Side-chain changes in a minibinder against a putative phage-related repressor

The target was a putative bacteriophage-related transcriptional repressor from Aurantimonadaceae, or possibly one domain of it.

Target sequence: MAPVYAEKLGIDPGWLLYGEEQRERQPIDVPLVSWVSAGKLQQSEGVTPAQIETFVPVSNLPRGDWIALTVAGDSMNRIAPEGSIIIVNRADDALLNDRFYVFAAAGGEATFKQWRSDPRPMLRPYSTNLDHLAIPAAADEYYVVGRVRRIITDV

Starting binder sequence: PSEEEKEEERLRQYIEDLEQLVRFEPAAKKHIPDLVERNVRKRAREKGGTPEELGEYYERLMDKHMKELEEVLPQRLERIFEKYLNQ

Computed backbone of the complex, before any changes:
């Protein structure tokens, strides 16, 4: 019905039914990158075609600067088992207690940890494997690559 | 596993790798303008520039990244093919 009305008025039927916001609900192709590449990204440069391993389609993402990484190892397995895809917003660098981030230090590859502000600032594993140690925030010049907002796990 | 089962798995993986590459190209072509736009905005904020100068920068970056994609695709295809043949 709406497409017929749009034709009579000379208007794009998609605009009538869904509006601009509804058109943006299509999946976003999020670039999947290596942990090394993620650790070398600068805030405003973005990911080049050579750095992208593949794209991951993700629905219902708000506007942001999104990248994806594949979880290696079990340091975060309470929320993201090995092989999970984490979806990271590089535009979101505000550190909130108990939230999850990708961090990097100069010259190092990126790492996925929980931010803890008490009893002292730290990058904490979130794992059933208790051999993983928390990293004091002061142990290096860490910066936030971005906040993890979605986790995709195939079972 | 039998030799037939091993060959079936090799073929399945080869087809999956090819399908992934087929999907990669159009996604990369959509990604490149967004990447270039972000870098042009960064250049404008940090160094300024006339609309003409920024437009020329945009075109150079588009050409650069499209050429990079043109080089990456056949290299990845070759690796997929070599992986299948050399197993």
């Amino acid at each position: 019905m709406a497409p017929v009305y749009a034709e009579k008025l000379g208007i794009d039927p998609g605009w009538l039914l869904y509006g601009e916001e509804q058109r943006e609900r299509q999946p976003i192709d999020v670039p999947l990158v290596s942990w090394v590449s993620a650790g070398k990204l600068q805030q405003s440069e973005g990911v080049t075609p050579a750095q992208i391993e593949t794209f991951v389609p993700v629905s219902n993402l708000p506007r942001g600067d999104w990248i994806a990484l594949t979880v290696a190892g079990d340091s975060m397995n309470r929320i993201a088992p090995e092989g999970s895809i984490i979806i990271v917003n590089r535009a979101d660098d505000a550190l909130l207690n108990d939230r999850f981030y990708v961090f990097a230090a100069a010259g190092g590859e990126a790492t996925f940890k929980q931010w803890r502000s008490d009893p002292r600032p730290m990058l904490r594993p979130y794992s059933t494997n208790l051999d993983h140690l928390a990293i004091p925030a002061a142990a290096d010049e860490y910066y936030v690559v971005g906040r993890v907002r979605r986790i995709i796990t195939d079972v | 596993p039998s030799e037939e089962e091993k060959e079936e798995e090799r073929l399945r993986q080869y087809i999956e790798d090819l399908e992934q590459l087929v999907r990669f190209e159009p996604a990369a072509k959509k990604h490149i303008p967004d990447l270039v736009e972000r870098n042009v905005r960064k250049r404008a904020r940090e160094k300024g520039g006339t609309p003409e100068e920024l437009g020329e920068y945009y075109e150079r970056l588009m050409d650069k990244h499209m050429k990079e994609l043109e080089e990456v695709l056949p290299q990845r295809l070759e690796r997929i093919f070599e992986k299948y043949l050399n197993q």

All structures and binding outcomes described here were computed, and none was measured experimentally.

1. The F24L/H31G/N39D/E68D mutant was predicted to be a greatly impaired binder relative to the starting design, which remained the current lead. In the binder's first helix, F24 had packed against target I52, T54 and F55, while H31 had lain on target I52 and F55 and hydrogen-bonded to the backbone of target V47. Leucine and glycine only grazed this surface. Binder D39 lost the asparagine's hydrogen bond to the backbone of target E45, and D68, in the second helix, lost the glutamate's bond to the backbone of target A50. The binder shifted, probably because several supports were removed together.

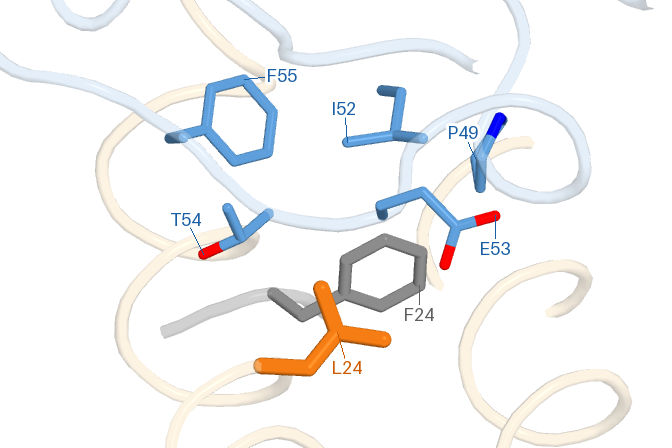
Binder change F24L beside target I52, T54 and F55, with the old side chain in gray, the new one in orange and target residues in blue. Dashes in these pictures mark polar contacts in a single prediction; the text follows the consensus of the predictions, so the two can differ.

2. Carrying F24Y/L35V, the modelled complex appeared less stable than that of the current lead. Binder Y24 hydrogen-bonded to the backbone of target P49 but no longer packed on target T54. The shorter V35 kept contact with target G46 and lost target V47, and binder N39 came away from target E45. New polar contacts, including a salt bridge from binder R45 to target E45, apparently did not compensate.

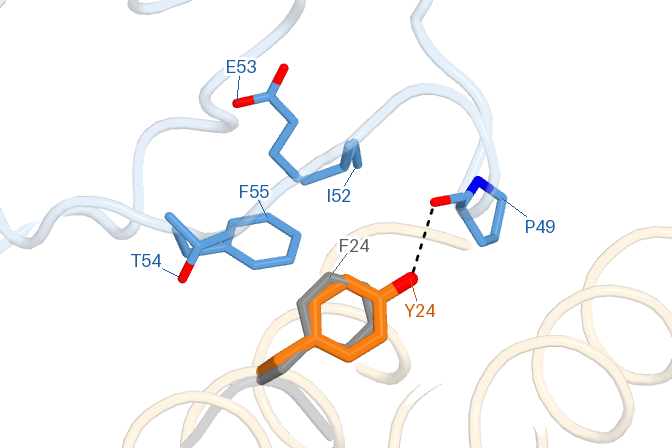
Binder change F24Y with target P49, I52, T54 and F55.

3. For L35E/R38H/N39Y/E68P, predicted affinity worsened sharply. Binder Y39 packed along target S44 to G46 and hydrogen-bonded to target D65 and R90. E35 bonded to the backbone of target V47 but brought a negative charge near target D65, which binder H38, like the arginine before it, scarcely reached. Proline at binder position 68 gave up the bond to target A50 and may have distorted the second helix. The binder moved, and its H31 lost target V47 and I52.

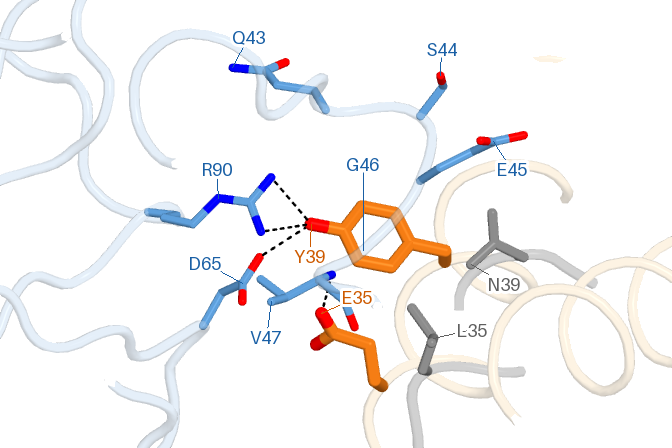
Binder changes N39Y and L35E with target S44 to V47, D65 and R90.

4. After A27Y/R38Y/R45K, the computed affinity was much lower. Binder A27 had fitted against target D29 and F55, whereas tyrosine reached only F55. The neighbouring binder A28 lost target F55, and binder E68 lost its packing on target P49. Binder Y38 gained contact with target E45, and K45 lost the arginine's marginal contact with target S44. A large ring at position 27 may have prevented the helix from lying close, although that change was not tested alone.

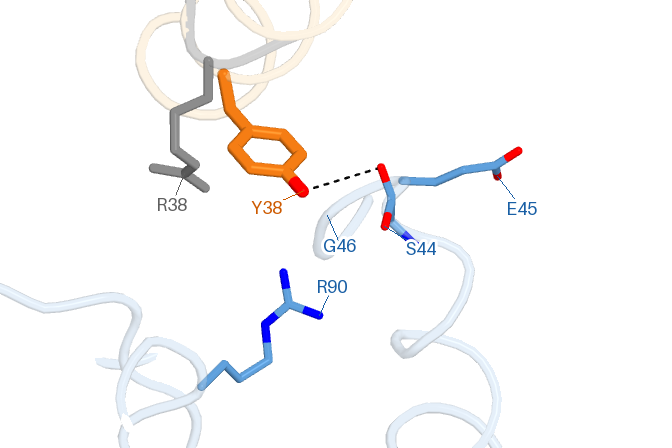
Binder change R38Y near target S44, E45 and G46, with the old binder superimposed on the new pose.

5. Judged against the current lead, the F24L/L35V/N39Q/H65S mutant's predicted hold on the target was far looser. Binder L24 retained only target F55, V35 only target G46, and S65 kept target P49 but not T48. Q39, one methylene longer than asparagine, failed to reproduce the bond to the backbone of target E45. Binder H31 also exchanged target V47 and I52 for P31. Smaller side chains seemed to cover this surface too thinly.

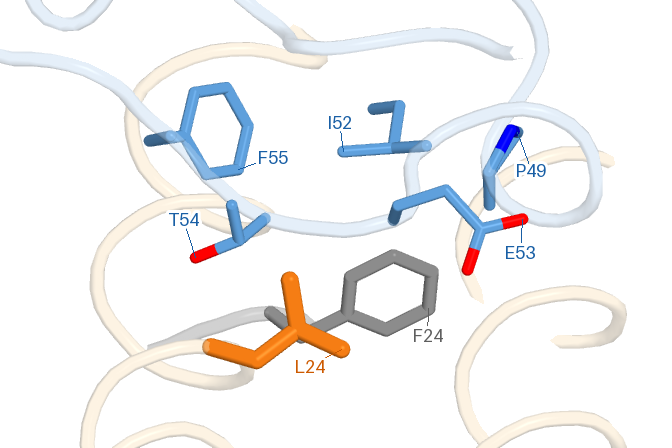
Binder change F24L with target I52, T54 and F55.

6. With P26E/R76K, recognition of the target was predicted to improve, and this mutant became the current lead. Neither residue at binder position 26 made a stable target contact. K76 kept the arginine's hydrogen bond to the backbone of target E53 but not that to I52, and binder Q20 lost its bond to target T54. The contacts therefore did not explain the gain. Removing a proline may have favored a more regular first helix.

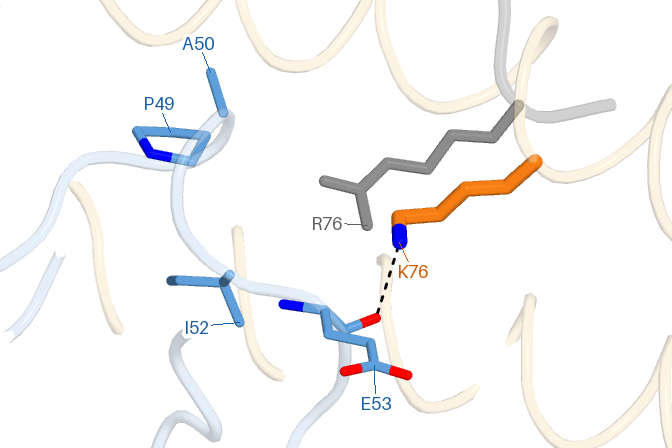
Binder change R76K with target I52 and E53.

7. The K30R/H31Y/L35M/H65N mutant was predicted to be an improved binder and took over as the current lead. Binder R30 formed a salt bridge with target D29, which the lysine had not held steadily in the preceding lead. Y31 lacked the histidine's bond to target V47 but spread over target P31 as well as I52 and F55, a hydrophobic patch suited to a larger ring. Binder M35 lay more lightly on the target than leucine had, and N65 kept target P49 but not T48. As the binder shifted, its L69 met target P49, and its N39 and K76 gained bonds to the backbone of target S44 and I52, respectively. No single change could be credited.

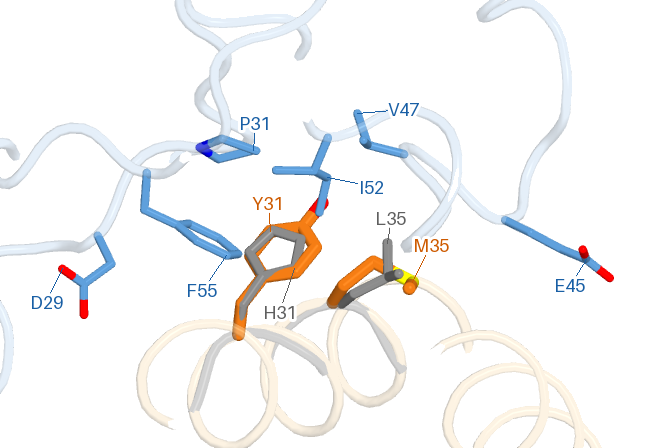
Binder changes H31Y and L35M with target P31, E45, V47, I52 and F55, with the old binder superimposed on the new pose.

8. Carrying Y31F/Y57L/E68R/K76E, the modelled complex appeared far less stable than that of the current lead. The binder could not be placed reliably, so its new contacts were unknown. Binder Y31 lost its hydroxyl, and Y57 had only brushed target S44. The other changes reversed the charges of binder E68, which had bonded to target T48 and A50, and K76, which had bonded to the backbone of target I52 and E53. Those reversals were plausible causes, since glutamate cannot replace lysine as a hydrogen-bond donor, nor arginine replace glutamate as an acceptor.

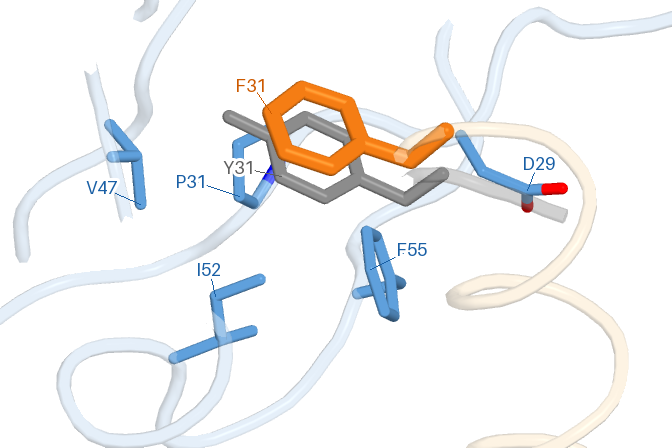
Binder change Y31F with target P31, V47, I52 and F55.

9. For E59D/N65I/E68N/L69A, all in the second helix, predicted affinity worsened. Binder D59 gained a salt bridge with target K8, and I65 and A69 still touched target P49. N68 kept the bond to the backbone of target A50 but lost both the packing on that residue and the bond to target T48. Binder I32 also left target P49, and N39 lost its bond to target S44. The outlying salt bridge apparently could not offset a poorer fit around target T48 to A50.

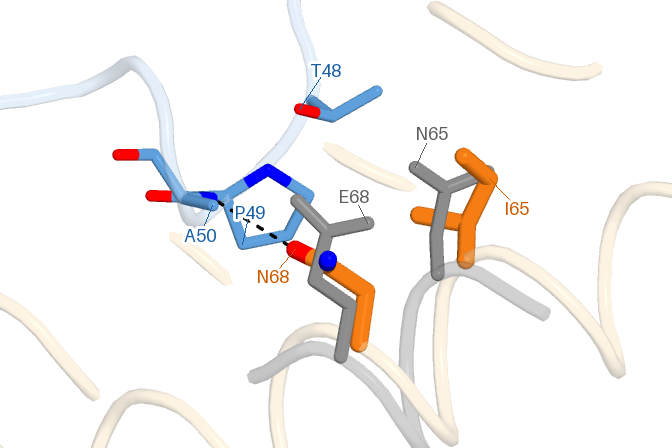
Binder changes E68N and N65I with target T48, P49 and A50.

10. After L11E/P33T/Y84H, the computed affinity was higher, and the mutant was adopted as the current lead. None of these binder positions made a lasting target contact before or after. Elsewhere, binder Y31 gained packing and a backbone hydrogen bond at target V47, and M35 settled on target E45. Binder N39, N65 and K76 lost contacts with target S44, P49 and I52, respectively. The benefit was presumably indirect, perhaps because replacing P33 let the first helix seat differently.

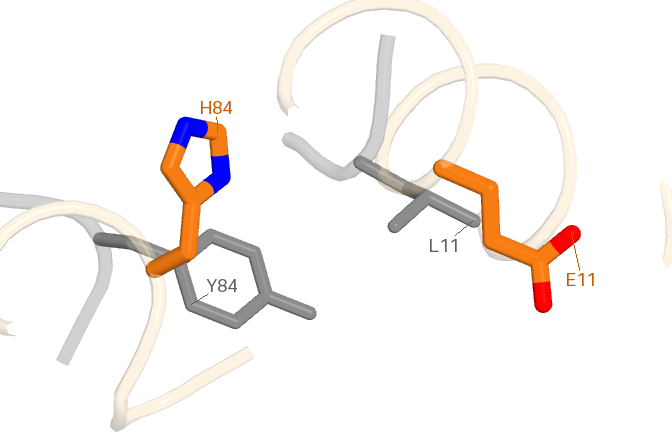
Binder changes L11E and Y84H, with no target residue near enough to be drawn.

11. Judged against the current lead, the R41K/Y58R mutant's predicted hold was neither firmer nor looser, and the changes were not kept. Binder R41 had sat near the like charge of target R63, and Y58 had packed on target Y5. Neither replacement engaged the target. Relief of repulsion may have balanced the lost packing, or both contacts may have mattered little.

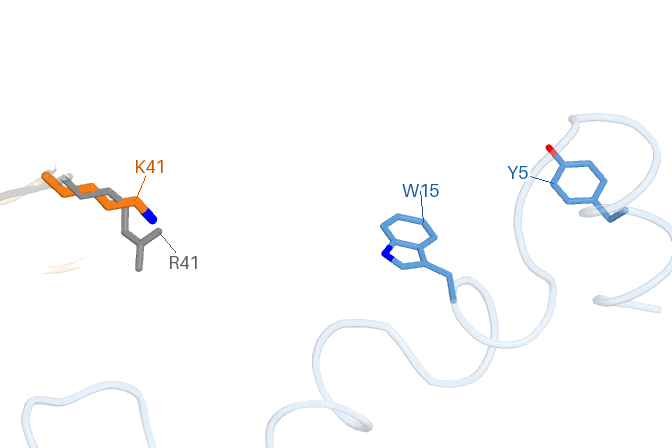
Binder change R41K with target Y5 and W15.

12. With R30K/E37D, recognition was predicted to continue essentially unaltered, and the current lead stood. Binder K30 lost the salt bridge with target D29, while D37 came into faint contact with target Y5 and W15, where glutamate had made none. The bridge thus seemed dispensable, as solvent-exposed ion pairs often are.

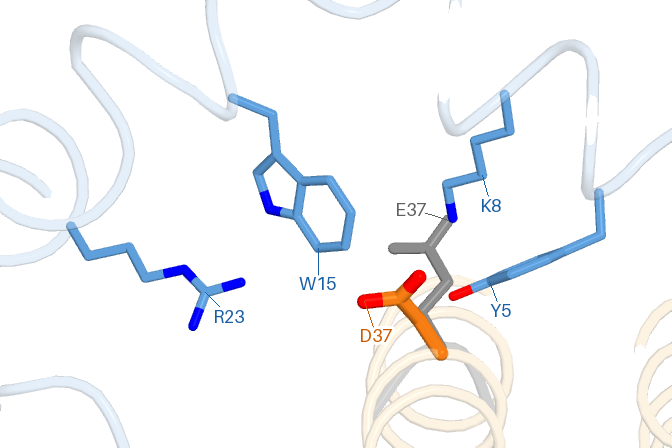
Binder change E37D with target Y5, K8, W15 and R23.

13. The F24M/A27H/Y58K/E68D mutant was predicted to be an impaired binder. Binder H27 added a hydrogen bond to target D29, but M24 lost target T54 and K58 lost target Y5. D68 kept only its packing on target P49, apparently too short to bond to target T48 and A50, and binder I32 left target P49. Since position 58 had tolerated replacement in mutant 11, the other changes were the likelier causes.

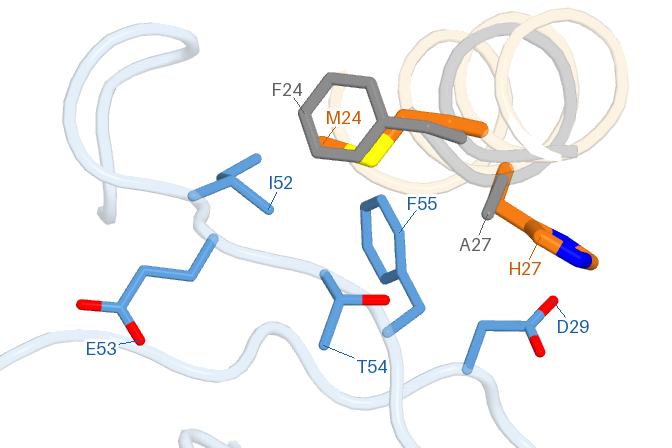
Binder changes F24M and A27H with target D29, I52, T54 and F55.

14. Carrying Y14M/R30Y/E37D/Y58N, the modelled complex appeared about as stable as that of the current lead, which was retained. Binder positions 14 and 37 stayed clear of the target. Y30 gave up the salt bridge with target D29 and N58 the packing on target Y5, while binder N65 regained target P49. This supported the inference that positions 30 and 58 contributed little.

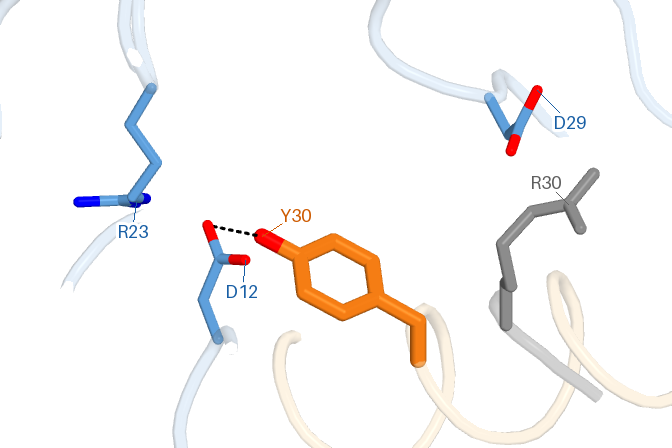
Binder change R30Y with target D12, R23 and D29.

15. For A27I/E37D/R38Q/V72I, predicted affinity worsened. Binder I27 still packed on target D29 and F55, I72 still packed on target P49 and A50, and D37 gained a bond to target Y5. Neutral Q38, however, lost the arginine's packing and salt bridge with target D65. Binder Y31 lost its bond to target V47, and M35 slid from target E45 to G46. Either the missing charge or the added bulk at positions 27 and 72 could have been responsible.

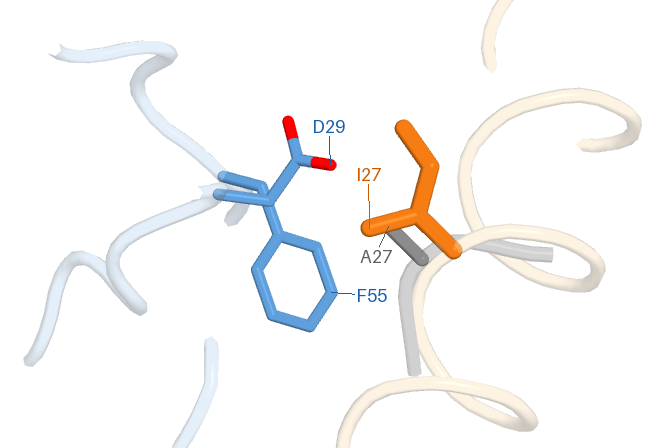
Binder change A27I with target D29 and F55.

The best design overall was mutant 10, which carried L11E/P26E/K30R/H31Y/P33T/L35M/H65N/R76K/Y84H. It was predicted to bind far better than the starting design, with a confidently modelled interface.

Final binder sequence: PSEEEKEEERERQYIEDLEQLVRFEEAAKRYITDMVERNVRKRAREKGGTPEELGEYYERLMDKNMKELEEVLPQKLERIFEKHLNQ

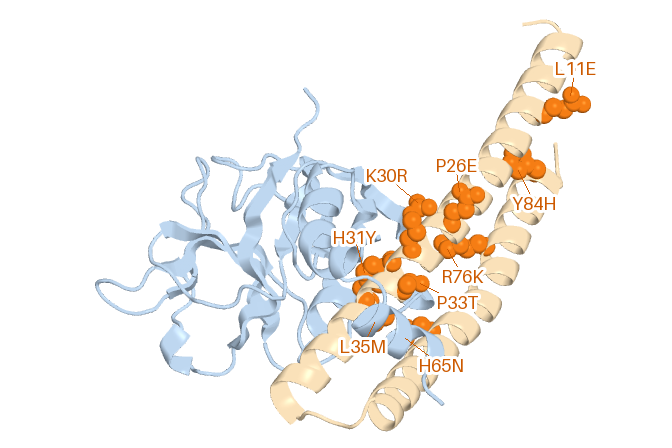
The final complex, with the target in pale blue, the binder in pale orange and side chains that differ from the starting design as orange spheres.

Because changes were always made in groups, the preferences at individual positions remained inferences. The predictions favored aromatic cover of target P31, V47, I52, T54 and F55 by binder F24 and Y31, with small residues at binder positions 27 and 28 beside target F55. Around target P49 and A50 they favored nonpolar I32, L69 and V72, together with a glutamate at binder position 68 long enough to bond to target T48 and A50. Binder N39 suited the backbone of target E45, with M35 packed alongside, and positively charged R38 suited target D65. Binder positions 30 and 58 tolerated replacement, and both mutants that removed a proline from the first helix were predicted to bind better.

The predictions disfavored mutants that replaced binder F24, N39 or E68, enlarged A27, shortened position 35 to valine or placed acidic residues at 35 or 76. New hydrogen bonds and salt bridges at the margins did not make up for a disturbed fit along target E45 to F55.